Binder edits at a largely helical site on a Nocardia DUF222 protein

A tryptophan, set on a helix among charged side chains, marked the binding site on the target, a DUF222 domain-containing protein from Nocardia. The designs were 64-residue minibinders with three helices. All structures and binding effects described here were computed estimates, still in need of experimental confirmation.

Target sequence: MHADVDHLFLTRAEIGALSELLGEVPALIEELAIVETRQARRQPRGHMPLCRTHPGSRPPVHMGAFLAAEALRNELGGWIRLVCEQRAVPVPAVDDLASAAKWLRRHVYSLATTEGVEGAYSGIWAAVADCRREVDLPPDDEIHVSPAQLTAANNSIVTAYQVAKIAAKLGPPGQGLNRDRVQYLKKVGAIHAVARDGDTHFFRLGDVLVAHATRQRGSAA

Starting binder: DYLQRMMVEAVKLKNSKEAEEFFSRQFDEIFKNREKYSSRELIKLYKQLYNAQRYYRFISFLLS

The binder's third helix ran past the target's W79 and R81 toward M63 and K169, while its first helix lay against the target's I157 and F202. Each variant was made from, and compared with, the best design so far, called the reference. Edits always denote binder residues.

Y55W/R57N/F58L/L63K was annotated as strongly reducing predicted affinity. In the reference, Y55 had touched the target's A152 and N155, R57 had paired with its E70, F58 had lain among its M63, L67 and A152, and L63 had reached its I166. The variant could not be placed reliably, so the new contacts were unknown.

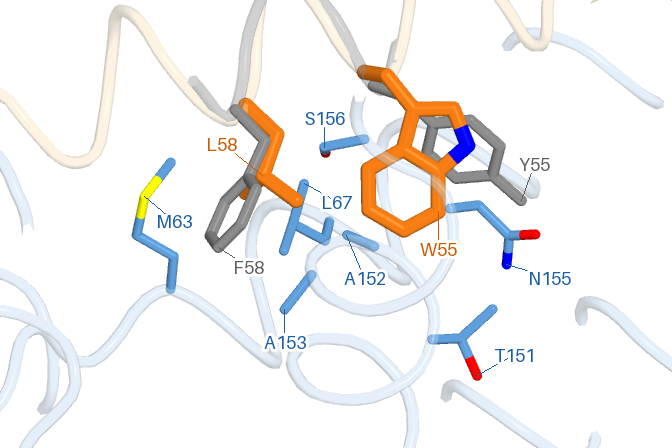
F58L and Y55W laid onto the reference pose near the target's M63, L67, A152 and N155, with old side chains gray, new ones orange and target residues blue. Dashes in these pictures mark polar contacts in a single prediction; the text goes by what most predictions agree on, which may be fewer bonds.

Our model estimated that V11T/Y50S/F58Q/S64Q greatly diminished binding. No dependable pose emerged. Polar groups replaced V11, against the target's F202, and F58, in its largely nonpolar patch, which plausibly made both positions costlier to bury. Serine was also too short to reproduce Y50's hydrogen bond to the target's R81.

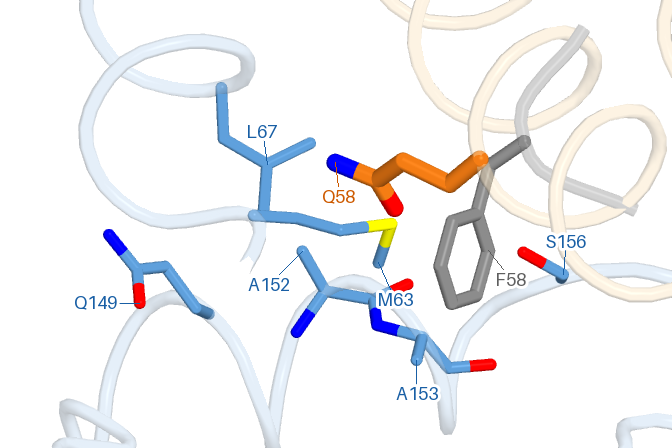
F58Q beside the target's M63, L67, A152 and A153.

F31E/F61K was expected to weaken the complex severely. F31 had rested on the target's E85, and F61 on its V61 and M63. In the shifted pose, E31 held no stable contact and K61 only grazed the target's I143 and K169. Charges probably suited neither the acidic neighbour nor the nonpolar pair.

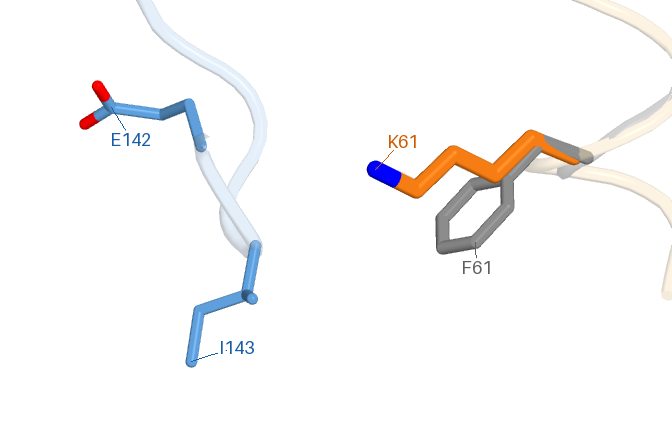
F61K near the target's E142 and I143, with the old binder laid onto the new pose.

For K12N/F61E, the prediction was a large loss of affinity. N12 still touched the target's F202 and gained a hydrogen bond to its D197, whereas E61 kept the target's M63 but lost its V61. Burying a carboxylate against methionine seemed the likelier cost.

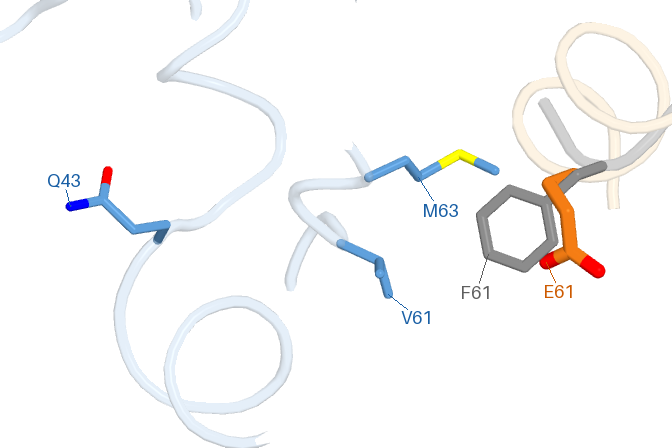
F61E beside the target's Q43, V61 and M63.

By our estimate, K12H/F58A sharply lowered binding. The binder's position became uncertain. K12 had lain on the target's D197 and F202, while alanine at 58 could fill little of the space the ring had occupied between the target's L67 and A152.

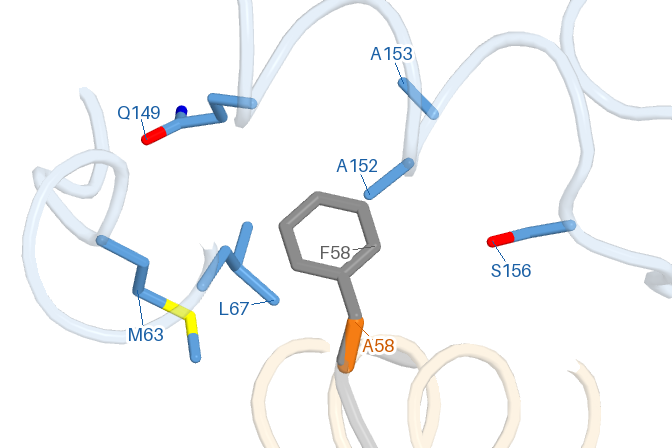
F58A laid onto the reference pose among the target's M63, L67, A152 and A153.

Y55R/F61M/L62F/L63F was expected to leave the complex much weaker. It also lacked a trustworthy pose. The two leucines had packed around the target's I166, and rigid rings may have fitted poorly there, although the simultaneous loss of aromatics at 55 and 61 clouded that reading.

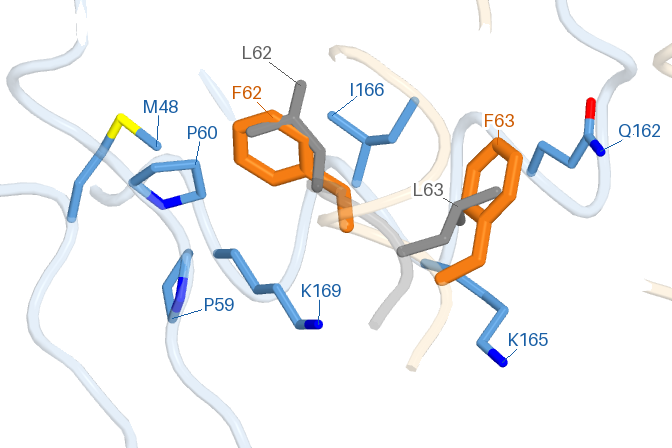
L62F and L63F near the target's Q162, K165, I166 and K169.

The annotation for K12R/R40F/Y55F/L62F was a steep fall in predicted affinity. R12 lost steady contact, and F40 gave up salt bridges to the target's E115 and E118. F55 retained tyrosine's partners and added the target's T151. F62 kept its hold on the target's K169 but lost its V61 and I166, suggesting that leucine fitted better.

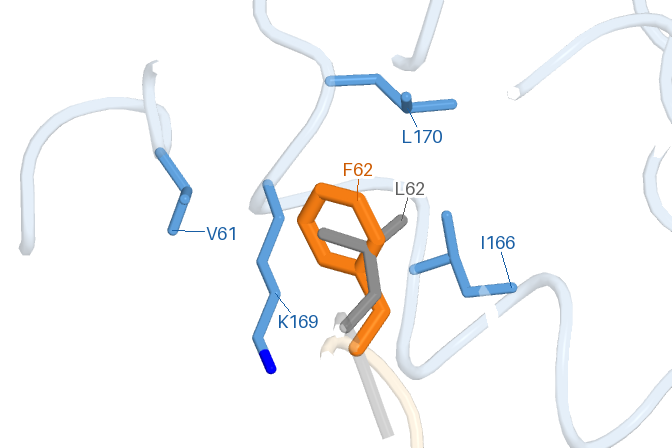
L62F beside the target's V61, I166, K169 and L170.

The model estimated that M7Q/S39R boosted binding. M7 had simply packed against the target's S156 and I157, whereas Q7 hydrogen-bonded to the backbone of its N155 and I157. R39 exchanged serine's hydrogen bond to the target's Q86 for one to its L82 backbone and a salt bridge with its E85, although neighbouring R40 lost its bridge to the target's E115. Both long polar side chains appeared to satisfy exposed target groups, but their contributions could not be separated. This variant became the reference.

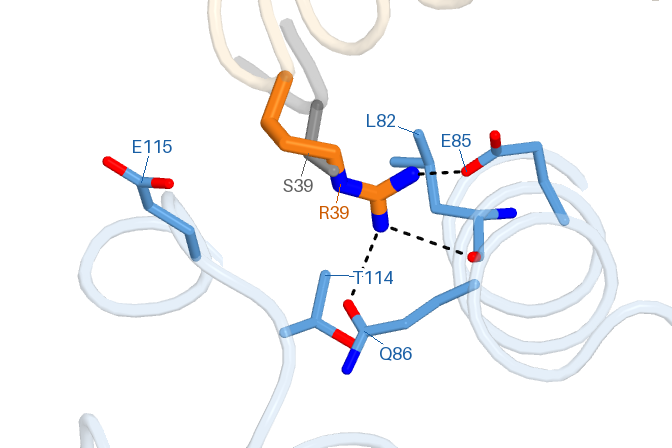
S39R among the target's L82, E85, Q86 and E115.

F27I/I43M/I59T/L62F was expected to destabilise the complex considerably. No reliable placement was found. F27 had touched the target's R81, I43 its W79 and L82, I59 its S156 and V158, and L62 its I166, so packing may have been disturbed at several points along the interface.

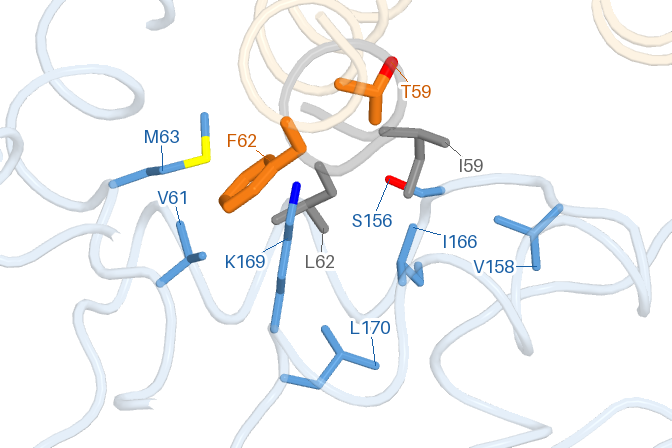
L62F and I59T laid onto the reference pose near the target's V61, S156, V158 and I166.

Q7L/L42E/Y50V/F61M was classed as markedly reducing predicted affinity. L7 could not form glutamine's hydrogen bonds, E42 brought a like charge close to the target's E85, and V50 scarcely reached its N74. M61 still packed on the target's M63 and added its L67, but the pose shifted, perhaps through the combined repulsion and loss of polar contacts.

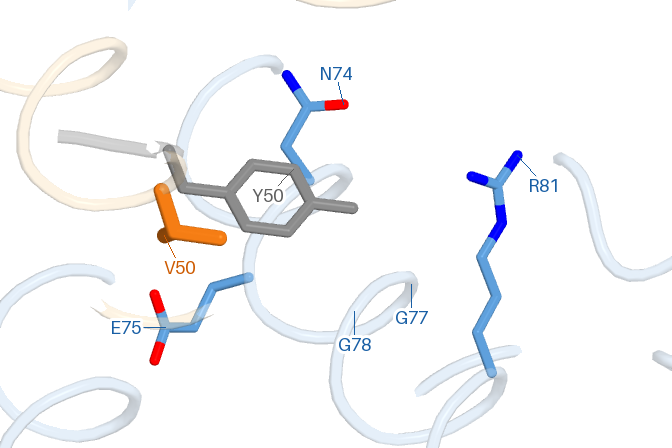
Y50V beside the target's N74, G77, G78 and R81.

Our model estimated that F27D/I43V left binding essentially unchanged. D27 replaced ring packing on the target's R81 with a salt bridge, and V43 kept the target's W79 and L82 while losing its G116. The new chemistry apparently served about as well as the old, and the reference was retained.

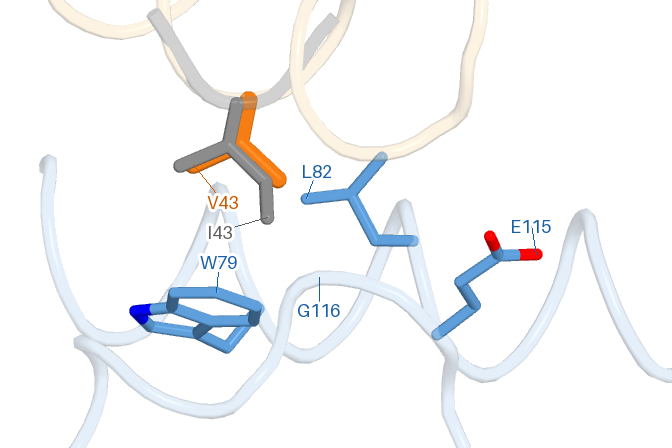
I43V beside the target's W79, L82, E115 and G116.

K47E/Q53E was expected to weaken the complex greatly. K47 had only brushed the target's E75, and Q53 had no persistent partner. Neither glutamate found one, yet the pose moved and hydrogen bonds from Q7 and R39 were lost. The direct contacts did not explain this, though repulsion from the target's acidic helix was a possibility.

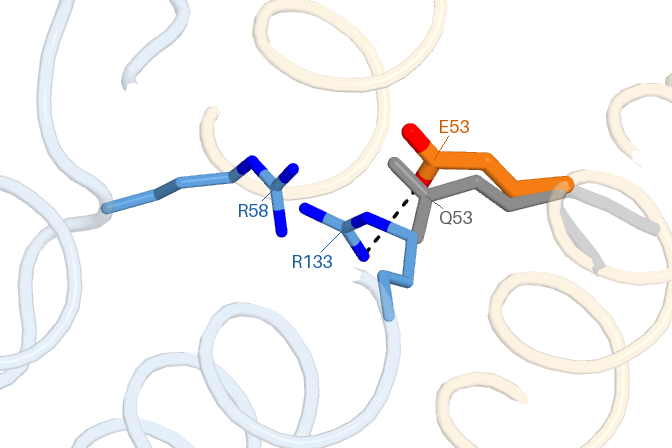
Q53E near the target's R58 and R133, with the old binder laid onto the new pose.

V8E/F27R/F31R/R40S was annotated with a large predicted drop in affinity. Its pose was unresolved. The edits put a charge where V8 had met the target's A195 and F202, set arginines near its R81, and removed R40's bridge to its E118. Any of these could have contributed.

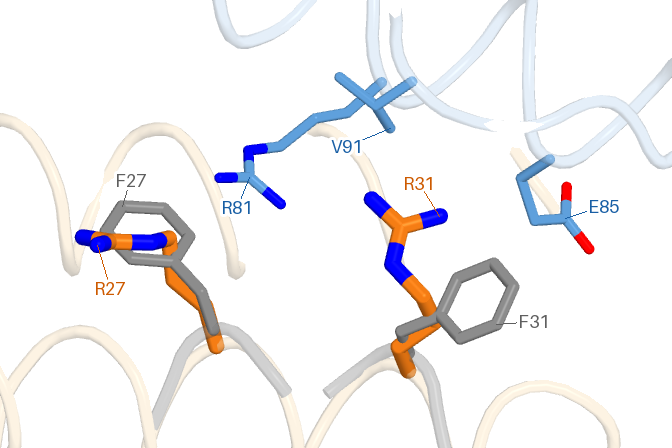
F31R and F27R laid onto the reference pose near the target's R81, E85 and V91.

In the model, Q7M/I43F/R54F/F58I diminished binding substantially. M7 forfeited the backbone hydrogen bonds, and I58 kept only the target's L67 and A153 from the ring's wider patch. F43 still met the target's W79 and L82, and F54 extended arginine's packing to its N74 and A152, but the added bulk apparently did not compensate.

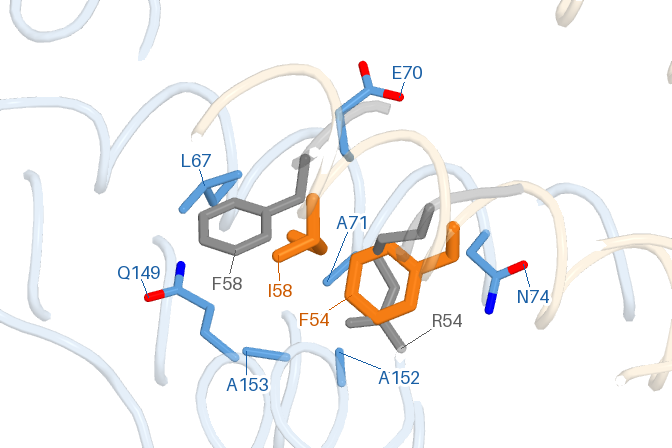
F58I and R54F near the target's L67, E70, A71, N74 and A153.

K12Y/R40H/K47H/Y50Q was expected to weaken the complex, though less drastically. Y12 hydrogen-bonded to the target's D197, H47 packed on its W79, and Q50 bonded to its N74 while losing its R81. H40 lost the bridge to the target's E118. Removing three positive charges near acidic residues may have outweighed the new contacts.

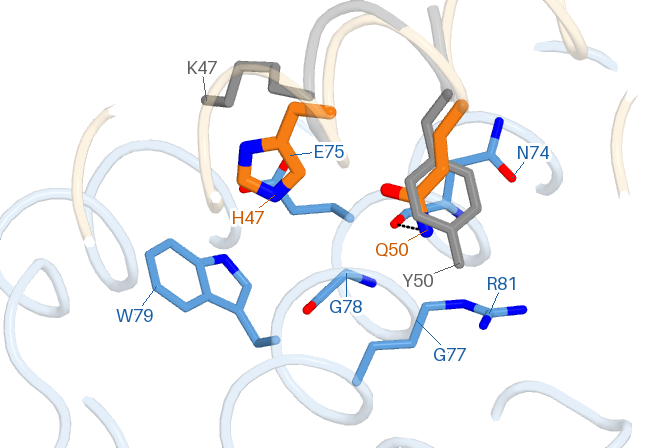
Y50Q and K47H near the target's N74, E75, W79 and R81.

For Q7R/R39V, the annotation was a much lower predicted affinity. The variant had no credible pose. Valine could not reproduce R39's bonds to the target's L82 and E85, and arginine may have been too long for Q7's place against the target's backbone at N155 and I157.

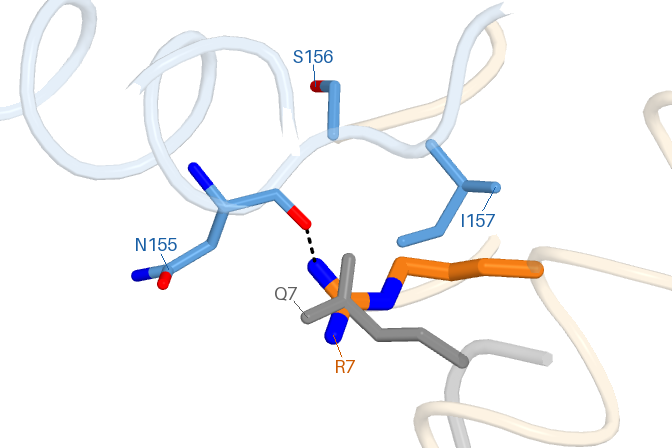
Q7R beside the target's N155, S156 and I157.

Our model estimated that V8Q/V11T/R57E/L63D sharply reduced binding. The binder again could not be positioned with confidence. Polar residues replaced both valines on the target's F202 and the leucine on its I166, while E57 presumably turned an attraction to the target's E70 into repulsion.

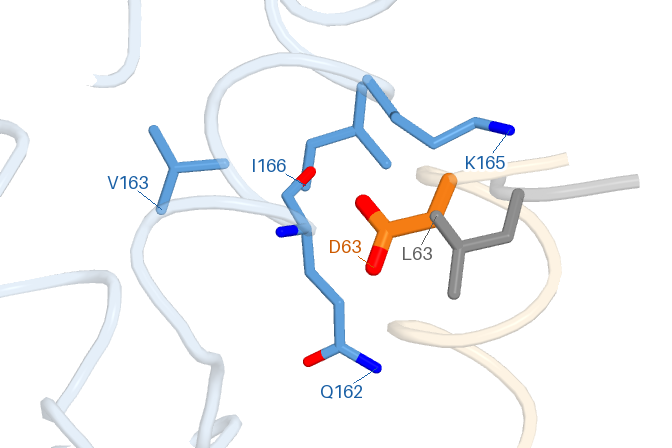
L63D laid onto the reference pose near the target's Q162, K165 and I166.

V11I/Y46D/Y50G/R54M was expected to strengthen the complex. The larger I11 reached the target's I157 as well as its F202. D46 traded tyrosine's packing on the target's R81 and L82 for a salt bridge with that arginine. G50 kept only a backbone hydrogen bond to the target's N74, and M54 preserved packing on its E70 and A71. The binder's F31 now also touched the target's R81 and L82, perhaps using room vacated by the tyrosines. No edit could be credited alone, but Y50 was evidently dispensable in this setting, so its replacement need not have caused the earlier losses. This variant became the reference.

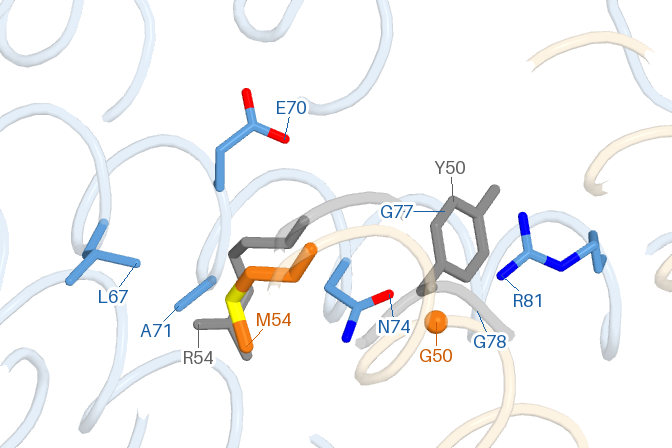
R54M and Y50G near the target's E70, A71, N74, G78 and R81.

The best design overall therefore carried M7Q/V11I/S39R/Y46D/Y50G/R54M. It had a confidently modelled interface and was predicted to bind far better than the starting design.

Final binder: DYLQRMQVEAIKLKNSKEAEEFFSRQFDEIFKNREKYSRRELIKLDKQLGNAQMYYRFISFLLS

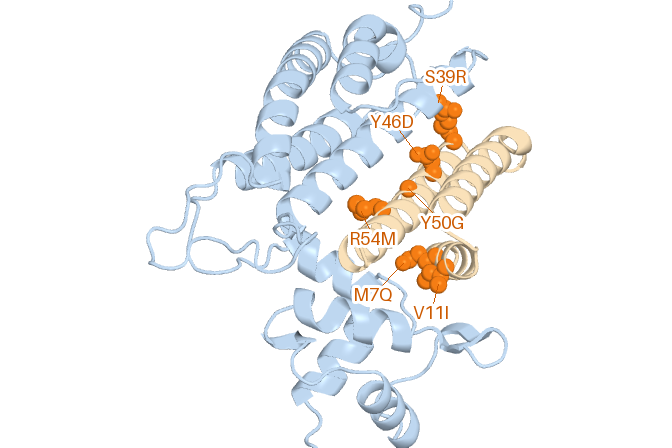
The whole final complex, with the target pale blue, the binder pale orange and side chains that differ from the start shown as orange spheres.

Taken together, the predictions favored nonpolar packing at two patches, supported by well-placed polar groups, although no edit was tested alone. At the binder's C-terminal end, they favored aromatic F58 and F61 around the target's M63, with aliphatic I59, L62 and L63 against its V158 and I166. On the first helix, they favored branched nonpolar residues at 8 and 11 over the target's F202, and glutamine at 7 to bond with its backbone at N155 and I157.

Elsewhere, the preferred design matched charges, with R39 facing the target's E85, D46 its R81, K47 its E75 and R57 its E70. A small branched residue sufficed at 43, and glycine at 50 and methionine at 54 were accepted in combination. The predictions argued against shrinking F58, placing phenylalanine at 62, putting charged or polar groups into either nonpolar patch, and adding acidic residues beside the target's E70, E75 or E85.